Target, an AMP-binding enzyme from Pseudomonadaceae: MRRIDGVQDAAVRLQGEGDEACLVGYVETRAEGAPGRVQIRRALHLSLPHYMIPSRIVLLESLPKTPSGKIDRKRLPEPA

Starting antibody Fv: VH: EVQLQQSGAELVRPGALVKLSCKASGFTSTYYGMHWVKQRPEQGLELIGWIYDPLDITIYDPKFQDKASITADTSSNTAYLQLSSLTSEDTAVYYCARVGRHYIKYWGQGTTLTVSS VL: DIKMTQSPSSMSASLGESVTITCKASRDISKYLSWYQQKPWKSPKTLIYYTDRLEDGVPSRFSGSGSGQDYSLTISSLESDDTATYYCLQLYSPLPTFGSGTKLELK

Predicted starting complex, target first:
């Protein structure tokens, strides 16, 4: 996938169960002028099929990390 | 020329662990999603799950959540399916399948796994 | 999970006939549905994507239709080479699911 300006890192998690399950994207942005949720989703639509695109985007200043420096998915916040 | 080449047939004992591979070649990008599909003898197709490595996305059917682990190695264009605690129910042909741009378009040749006492 | 109810489970038909296979989704899938053909001992082959778009190299006697929850694959002018099992797949939700398959045999 192409890099989106102002995005430092990202992770995706499946939320919910059954036929109500959806993808939640967690996007690390740090700089002024960072892209909003709509802009990020639009960029993803250029390179990903529909079912792989998160239905919700949560913007964070930093993603939680494990001691090894990898994204700690267990510490990702609940979407609003 | 686009190609998905899967690892060879496996004959294993119950309780063992196996790791199947699927190498992609001829694609213009290494970042398209890869799916794993199970087909038991004389049965239909079941999606195990899929991976999109650039965003660290891995999605599993709940039936396979405790059975399967899907990983990828972007540097070698290879996706992996690891199956644990094997039983006779795991005897099947396993396919990898990849999106072209929007839909599952490319299929590997399949890997036959036989779990036998 | 979105359940895909495919029917019939099997059928026989004669050369030159037309047959229709159906898939019903447990919810609206907005035309995100593909059809696959699988011959014995072979990998599945993509026939149709996004309900009615024919994959390159697939004969035009294969056609798809549908919307909402109801979808169909029609094979006209059946040939012996069409003996296969056909599957639908929904690609609407983050967890795609297959129909149970339809075995087609030529008399």
């Amino acid at each position: 996938m192409r890099r989106i300006d102002g995005v430092q890192d990202a992770a995706v998690r499946l939320q919910g169960e059954g036929d109500e399950a959806c993808l939640v994207g967690y996007v690390e942005t740090r700089a002024e002028g960072a892209p909003g949720r709509v802009q990020i989703r639009r960029a993803l639509h250029l390179s990903l099929p529909h079912y792989m695109i998160p239905s919700r985007i949560v913007l964070l200043e930093s993603l939680p990390k494990t001691p090894s420096g990898k994204i700690d998915r267990k510490r990702l916040p609940e979407p609003a | 020329e686009v190609q998905l080449q899967q690892s060879g047939a496996e004959l294993v004992r119950p309780g063992a662990l196996v790791k199947l591979s699927c190498k992609a070649s001829g694609f213009t990008s290494t970042y398209y999603g890869m799916h794993w599909v199970k087909q038991r003898p004389e049965q239909g197709l079941e999606l195990i799950g899929w991976i999109y490595d650039p965003l660290d996305i891995t999605i599993y059917d709940p039936k396979f959540q405790d059975k399967a682990s899907i990983t990828a190695d972007t540097s070698s264009n290879t996706a992996y399916l690891q199956l644990s605690s094997l039983t006779s129910e795991d005897t099947a042909v396993y396919y990898c399948a990849r999106v072209g741009r929007h839909y599952i378009k490319y299929w590997g040749q399949g890997t036959t796994l036989t779990v036998s006492s | 999970d979105i359940k895909m109810t495919q029917s019939p489970s099997s059928m026989s038909a004669s050369l030159g006939e037309s047959v229709t296979i159906t898939c019903k989704a447990s919810r609206d899938i907005s035309k995100y549905l593909s059809w696959y053909q699988q011959k014995p001992w072979k990998s599945p082959k993509t026939l149709i994507y996004y309900t009615d778009r024919l994959e390159d190299g697939v004969p035009s006697r294969f056609s798809g239709s549908g919307s909402g929850q109801d979808y169909s694959l029609t094979i006209s002018s059946l040939e012996s080479d069409d003996t296969a099992t056909y599957y639908c797949l929904q690609l609407y939700s983050p967890l795609p699911t297959f129909g149970s398959g339809t075995k087609l045999e030529l008399k």

The site includes target strand residues Val12, Leu14 and Leu23, the stretch from Leu48 to Met52, and Arg73. The antibody meets it mainly through CDR-H2 and CDR-L3. Numbering is sequential along each chain. All structures and outcomes here come from computation, not measurement.

The first candidate is heavy-chain Tyr52→Ser/Arg101→Thr. The tyrosine rests on target Leu48, while the CDR-H3 arginine grazes Leu46, Leu48 and Pro49. The pair is expected to improve binding and is carried forward. Neither new residue makes much contact, but heavy-chain Tyr31 gains target Ser47, heavy-chain His35 settles against target Tyr51, and heavy-chain Leu55 trades target Met1 for Val12. Smaller side chains may let their neighbours fit better.

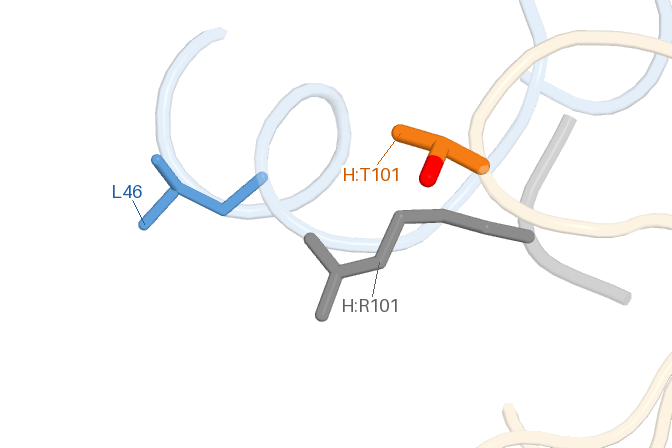
Heavy-chain Arg101→Thr near target Leu46, with the old side chain gray, the new one orange and the target blue. The close-ups each come from a single predicted structure, whose polar contacts are dashed; the text counts only contacts that most of the models share.

Heavy-chain Leu55→Phe enlarges a CDR-H2 residue touching target Val12, Leu48 and Met52. Binding is expected to stay level with the best design so far, so leucine stays. The ring meets target Ala10, Val12, Leu44 and Pro54, but losses at target Tyr51 and Arg73 may offset the gains.

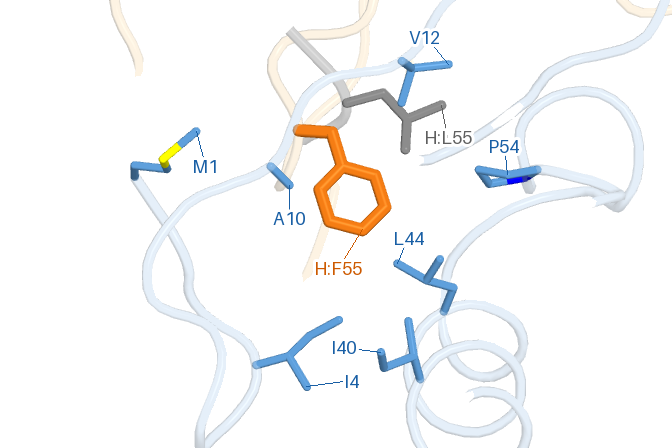
Heavy-chain Leu55→Phe among target Ala10, Val12, Leu44 and Pro54.

Light-chain Pro94→Ser replaces a CDR-L3 residue nestled against target Leu14, Ala21, Cys22 and Leu23. It produces weaker predicted binding and is dropped. Serine keeps only Leu23, and light-chain Asp1 loses its backbone bond to target Gly18. Proline's rigid, nonpolar ring probably suits this patch better.

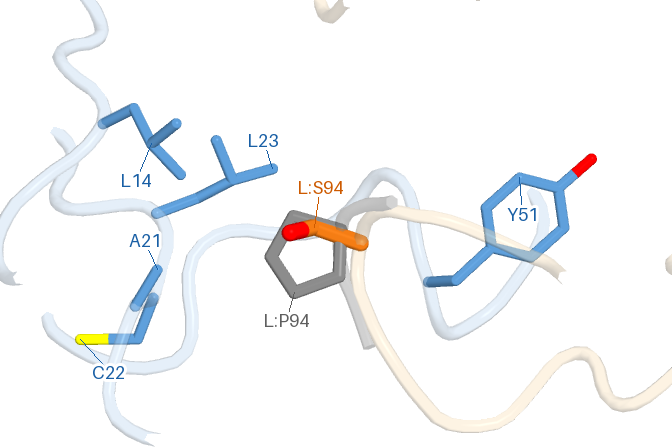
Light-chain Pro94→Ser beside target Leu14, Ala21, Cys22 and Leu23.

In CDR-H3, heavy-chain Val99→Phe alters a contact with target Pro49. This is expected to leave binding about as is, and valine stays. Phenylalanine also reaches target Met52, apparently to little benefit.

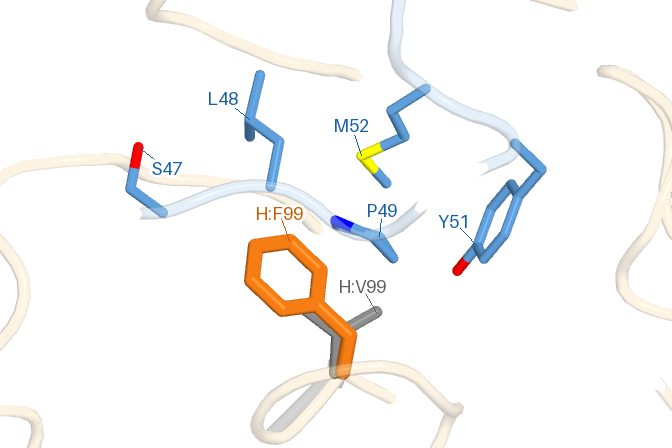
Heavy-chain Val99→Phe near target Pro49, Tyr51 and Met52.

Next is heavy-chain Ser52→Trp/Leu55→Asn/Thr101→Ile. Serine has no steady partner, leucine touches target Val12, Leu48 and Met52, and threonine skims Leu48 and Pro49. Binding is expected to decrease, so none is kept. Tryptophan reaches target Met1, Val12 and Leu48, asparagine makes a backbone hydrogen bond with Arg73, and isoleucine remains peripheral. Losing leucine's nonpolar surface may contribute.

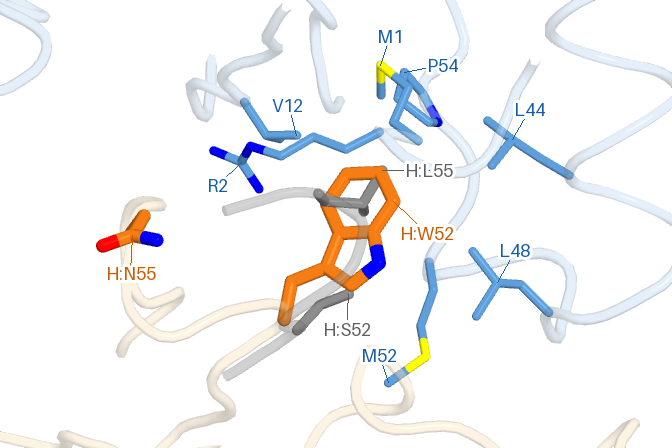
Heavy-chain Ser52→Trp/Leu55→Asn near target Met1, Val12 and Leu48, with the old binder overlaid on the new pose.

Heavy-chain Ser52→Tyr/Asp56→His/Ile57→Val restores the tyrosine and changes two more CDR-H2 residues. Aspartate has a salt bridge and backbone hydrogen bond with target Arg73, and isoleucine touches Val12 and Arg13. The result is tighter predicted binding, and all three carry forward. Histidine gives up the salt bridge but keeps the backbone bond, hydrogen-bonds to target Asp9 and lies against Ala11 and Ile71. Tyrosine regains target Leu48, valine holds Val12, and heavy-chain Leu55 pairs its backbone with that of target Val12 while leaving Leu48 and Met52. Histidine's polar ring plausibly suits this mixed surface, though its effect is not isolated.

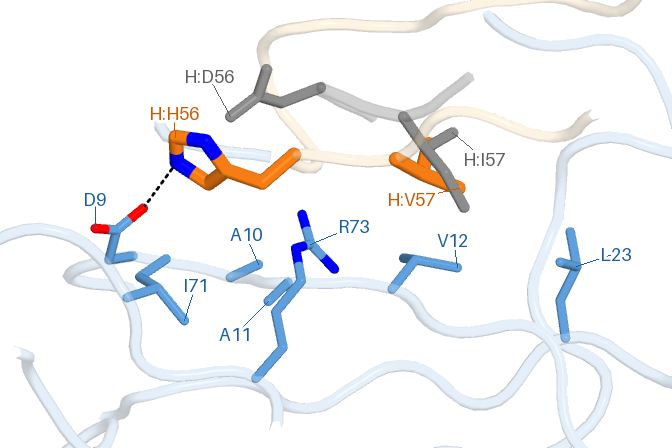
Heavy-chain Asp56→His/Ile57→Val among target Asp9, Ala11, Val12, Ile71 and Arg73.

Heavy-chain Leu55→Ile/His56→Tyr comes with light-chain Leu91→Met. These alter the contacts with target Met1 and Val12, the histidine network, and a contact with target Tyr51, respectively. They are expected to weaken binding greatly and are discarded. The complex cannot be modelled reliably, so crowding in CDR-H2 is only a guess.

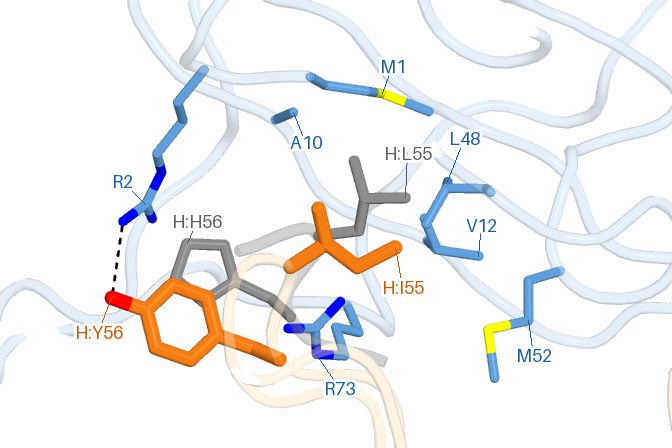
Heavy-chain Leu55→Ile/His56→Tyr near target Met1, Val12 and Arg73.

Heavy-chain Thr101→Asn changes a residue that just brushes target Leu48 and Pro49. Predicted binding stays level, and threonine remains. Asparagine finds no steady partner, although neighbouring heavy-chain His102 picks up target Ser47, Leu48 and Pro49. This edge position seems to tolerate either small polar residue.

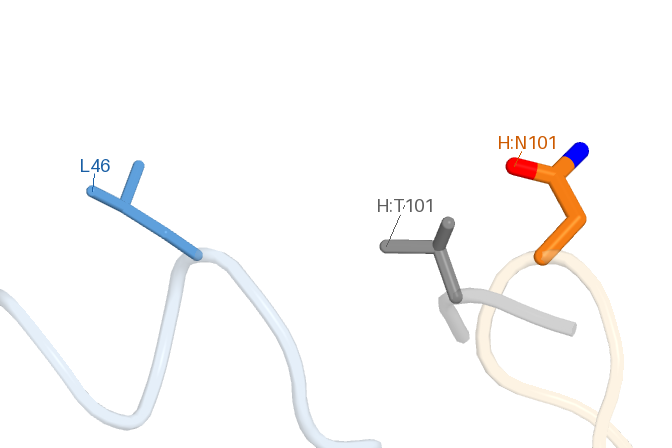
Heavy-chain Thr101→Asn near target Leu46.

Heavy-chain His56→Asp with light-chain Leu95→Tyr replaces the ring beside target Asp9 and a leucine with no stable contact. This produces weaker modelled binding and is dropped. The salt bridge to target Arg73 returns, but the Asp9, Ala11 and Ile71 contacts go, and tyrosine merely grazes target Gly18. That suggests histidine's network outweighs the salt bridge, though the light-chain edit may also matter.

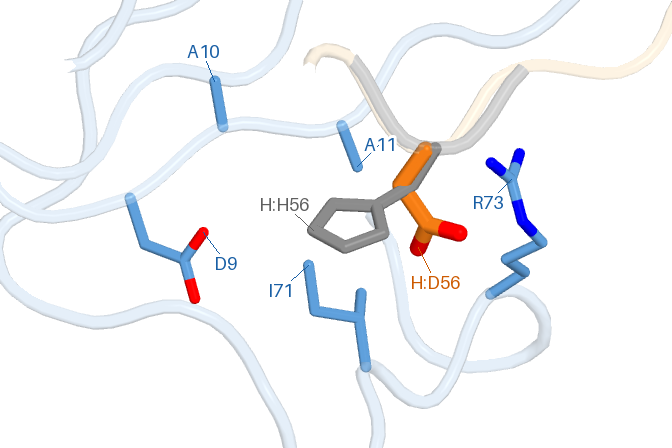
Heavy-chain His56→Asp among target Asp9, Ala11, Ile71 and Arg73.

Heavy-chain Ile59→Gly is paired with light-chain Ser93→Ile. The old isoleucine covers target Leu14 and Leu23, while the serine hardly reaches Tyr51. The pair is expected to weaken binding sharply and is rejected. No dependable pose emerges, but glycine would remove hydrophobic contact and could loosen CDR-H2.

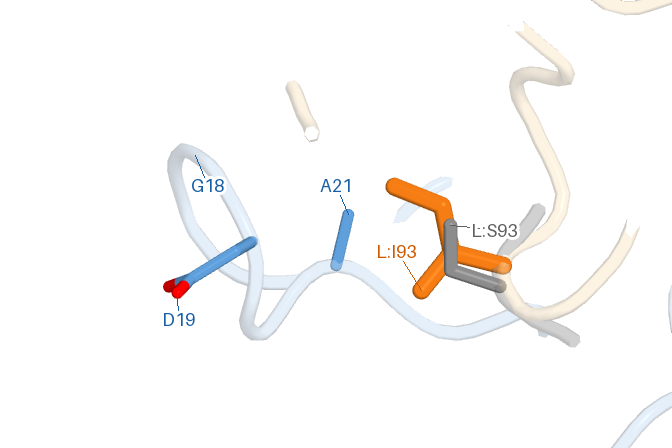
Light-chain Ser93→Ile near target Gly18, Asp19 and Ala21.

Another candidate combines heavy-chain His56→Asn with light-chain Thr51→Ala/Pro94→Ser. Histidine holds its network around target Asp9, the CDR-L2 threonine has no steady contact, and proline sits on target Leu14, Cys22 and Leu23. Binding is expected to fall far below the best design so far, which stands. The pose is too uncertain to read, but the proline edit, already unfavorable alone, probably contributes.

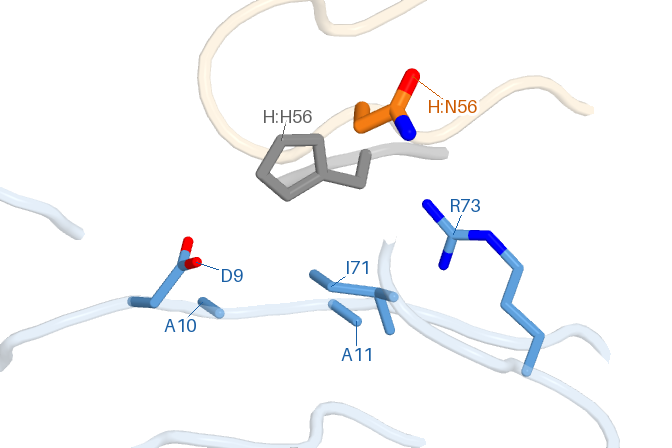
Heavy-chain His56→Asn beside target Asp9, Ala11, Ile71 and Arg73.

Heavy-chain Tyr52→Asn/Leu55→Tyr replaces the ring on target Leu48 and the leucine on Met1 and Val12. It produces much weaker predicted binding and is dropped. Asparagine makes only glancing contact. The new tyrosine touches target Met1, Leu44 and Leu48 and bonds to Ser47, but the Val12 backbone pairing disappears. Heavy-chain His56 also loses target Ala11 and Ile71, suggesting a displaced loop.

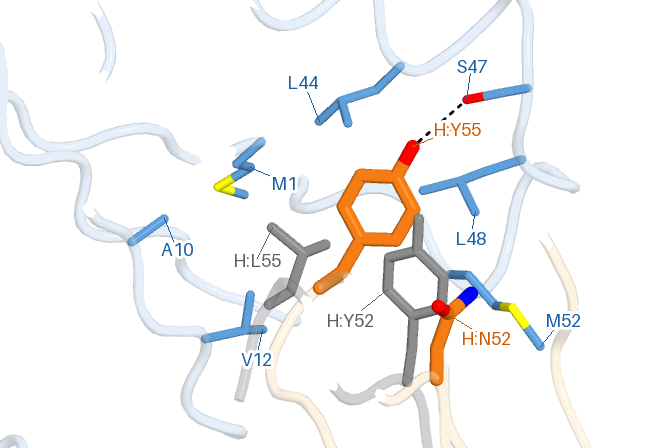
Heavy-chain Tyr52→Asn/Leu55→Tyr among target Val12, Leu44, Ser47 and Leu48.

Heavy-chain His56→Gly/Val57→Leu removes the ring against target Ala11 and Ile71 and lengthens the side chain on Val12. This is expected to weaken binding greatly, so neither is kept. There is no trustworthy pose, though lost histidine contacts and a floppier backbone are plausible causes.

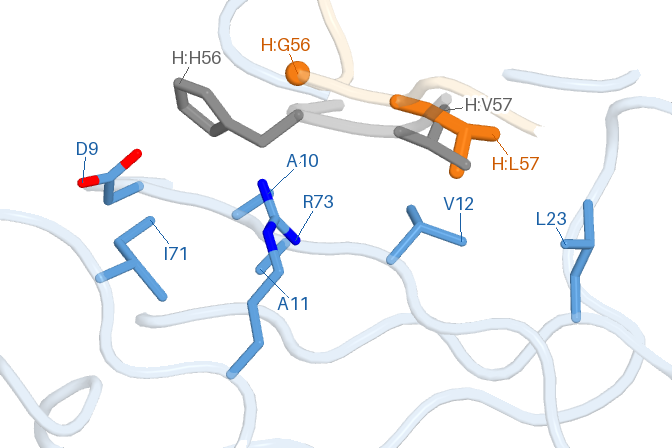
Heavy-chain His56→Gly/Val57→Leu near target Asp9, Ala11, Val12 and Ile71.

Heavy-chain Leu55→Trp joins light-chain Tyr32→Leu/Pro94→Asp. On the target, the old leucine touches Met1 and Val12, the CDR-L1 tyrosine His50, and the proline Leu14, Cys22 and Leu23. Binding is expected to decrease steeply, and the candidate is discarded. Tryptophan keeps the Val12 backbone bond and reaches target Leu44, Leu48 and Pro54, and the new leucine still meets His50, but aspartate retains only Leu23. A charge on that nonpolar patch is a likely, though not isolated, cause.

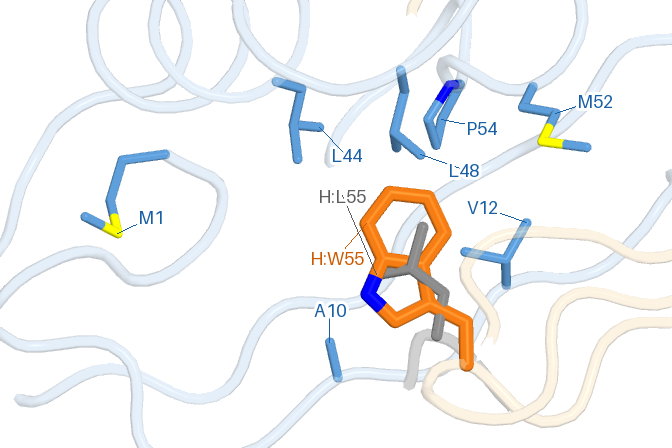
Heavy-chain Leu55→Trp among target Val12, Leu44, Leu48 and Pro54.

Heavy-chain Val57→Tyr with light-chain Tyr92→Thr changes the valine on target Val12 and a tyrosine skimming target His50 and Tyr51. The result is far weaker predicted binding, and both are dropped. No reliable pose explains it, although tyrosine may be too bulky for valine's place.

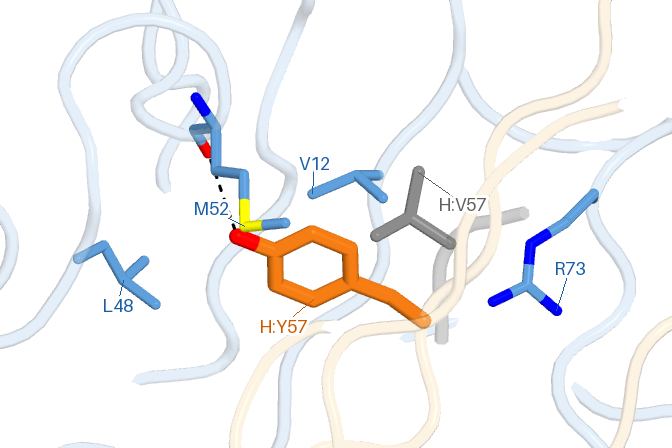
Heavy-chain Val57→Tyr near target Val12, Leu48, Met52 and Arg73.

Heavy-chain Gly100→Asp adds a side chain at a CDR-H3 position with no steady target contact. It is expected to improve binding and carries forward. Aspartate has no stable partner either, but heavy-chain Thr101 now rests on target Ser47. The benefit may be indirect, perhaps from restricting the loop's flexibility.

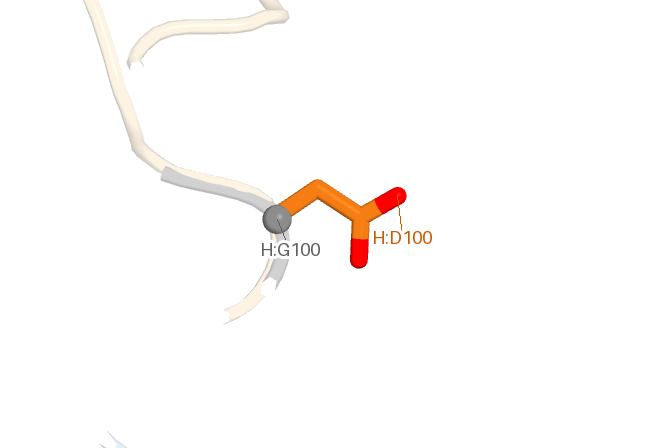
Heavy-chain Gly100→Asp, with no target residue close enough to draw.

Heavy-chain Leu55→Ile is combined with light-chain Arg27→Leu/Tyr32→Trp. On the target, leucine touches Met1 and Val12, arginine hydrogen-bonds to the Asp19 backbone, and tyrosine meets His50. Binding is expected to drop far below the best design so far, so none is kept. Isoleucine holds Val12 but trades Met1 for Ala10, the new leucine touches Asp19 without bonding, and tryptophan stays on His50. The lost hydrogen bond may matter, but these modest changes hardly explain so large a drop.

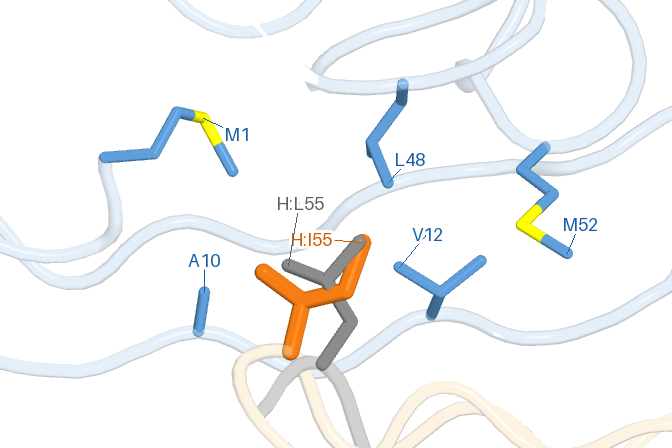
Heavy-chain Leu55→Ile near target Met1, Ala10 and Val12.

The overall best carries heavy-chain Asp56→His/Ile57→Val/Gly100→Asp/Arg101→Thr and is predicted to bind far better than the start: VH: EVQLQQSGAELVRPGALVKLSCKASGFTSTYYGMHWVKQRPEQGLELIGWIYDPLHVTIYDPKFQDKASITADTSSNTAYLQLSSLTSEDTAVYYCARVDTHYIKYWGQGTTLTVSS VL: DIKMTQSPSSMSASLGESVTITCKASRDISKYLSWYQQKPWKSPKTLIYYTDRLEDGVPSRFSGSGSGQDYSLTISSLESDDTATYYCLQLYSPLPTFGSGTKLELK

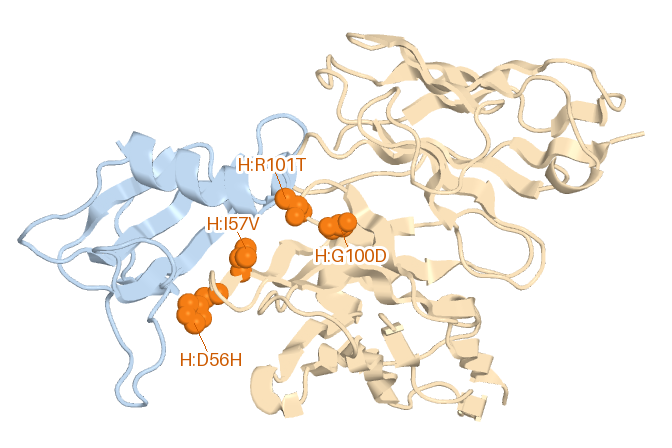
The final complex, with the target pale blue, the binder pale orange and side chains that differ from the start as orange spheres.

The predictions favor a CDR-H2 fitted closely to the target's Asp9 to Val12 strand. That means heavy-chain His56 for mixed polar and nonpolar contact, flanked by aliphatic Leu55 and compact Val57. Heavy-chain Trp50, Tyr52 and Ile59 and light-chain Pro94 cover the hydrophobic surface around target Leu14, Leu23, Leu48 and Met52. Heavy-chain His35 and light-chain Leu91 and Pro96 surround target Tyr51, while light-chain Arg27 offers a hydrogen bond to target Asp19. In CDR-H3, the models prefer aspartate to glycine at heavy-chain 100 and accept a small polar residue at 101.

They disfavor serine, and probably aspartate, at light-chain 94. Combinations that remove heavy-chain His56 or Ile59, or enlarge heavy-chain Val57, also fare poorly, though those edits are never tested alone. Phenylalanine at heavy-chain 55 or 99 reaches new target residues without improving predicted binding, so fit appears to matter more than bulk.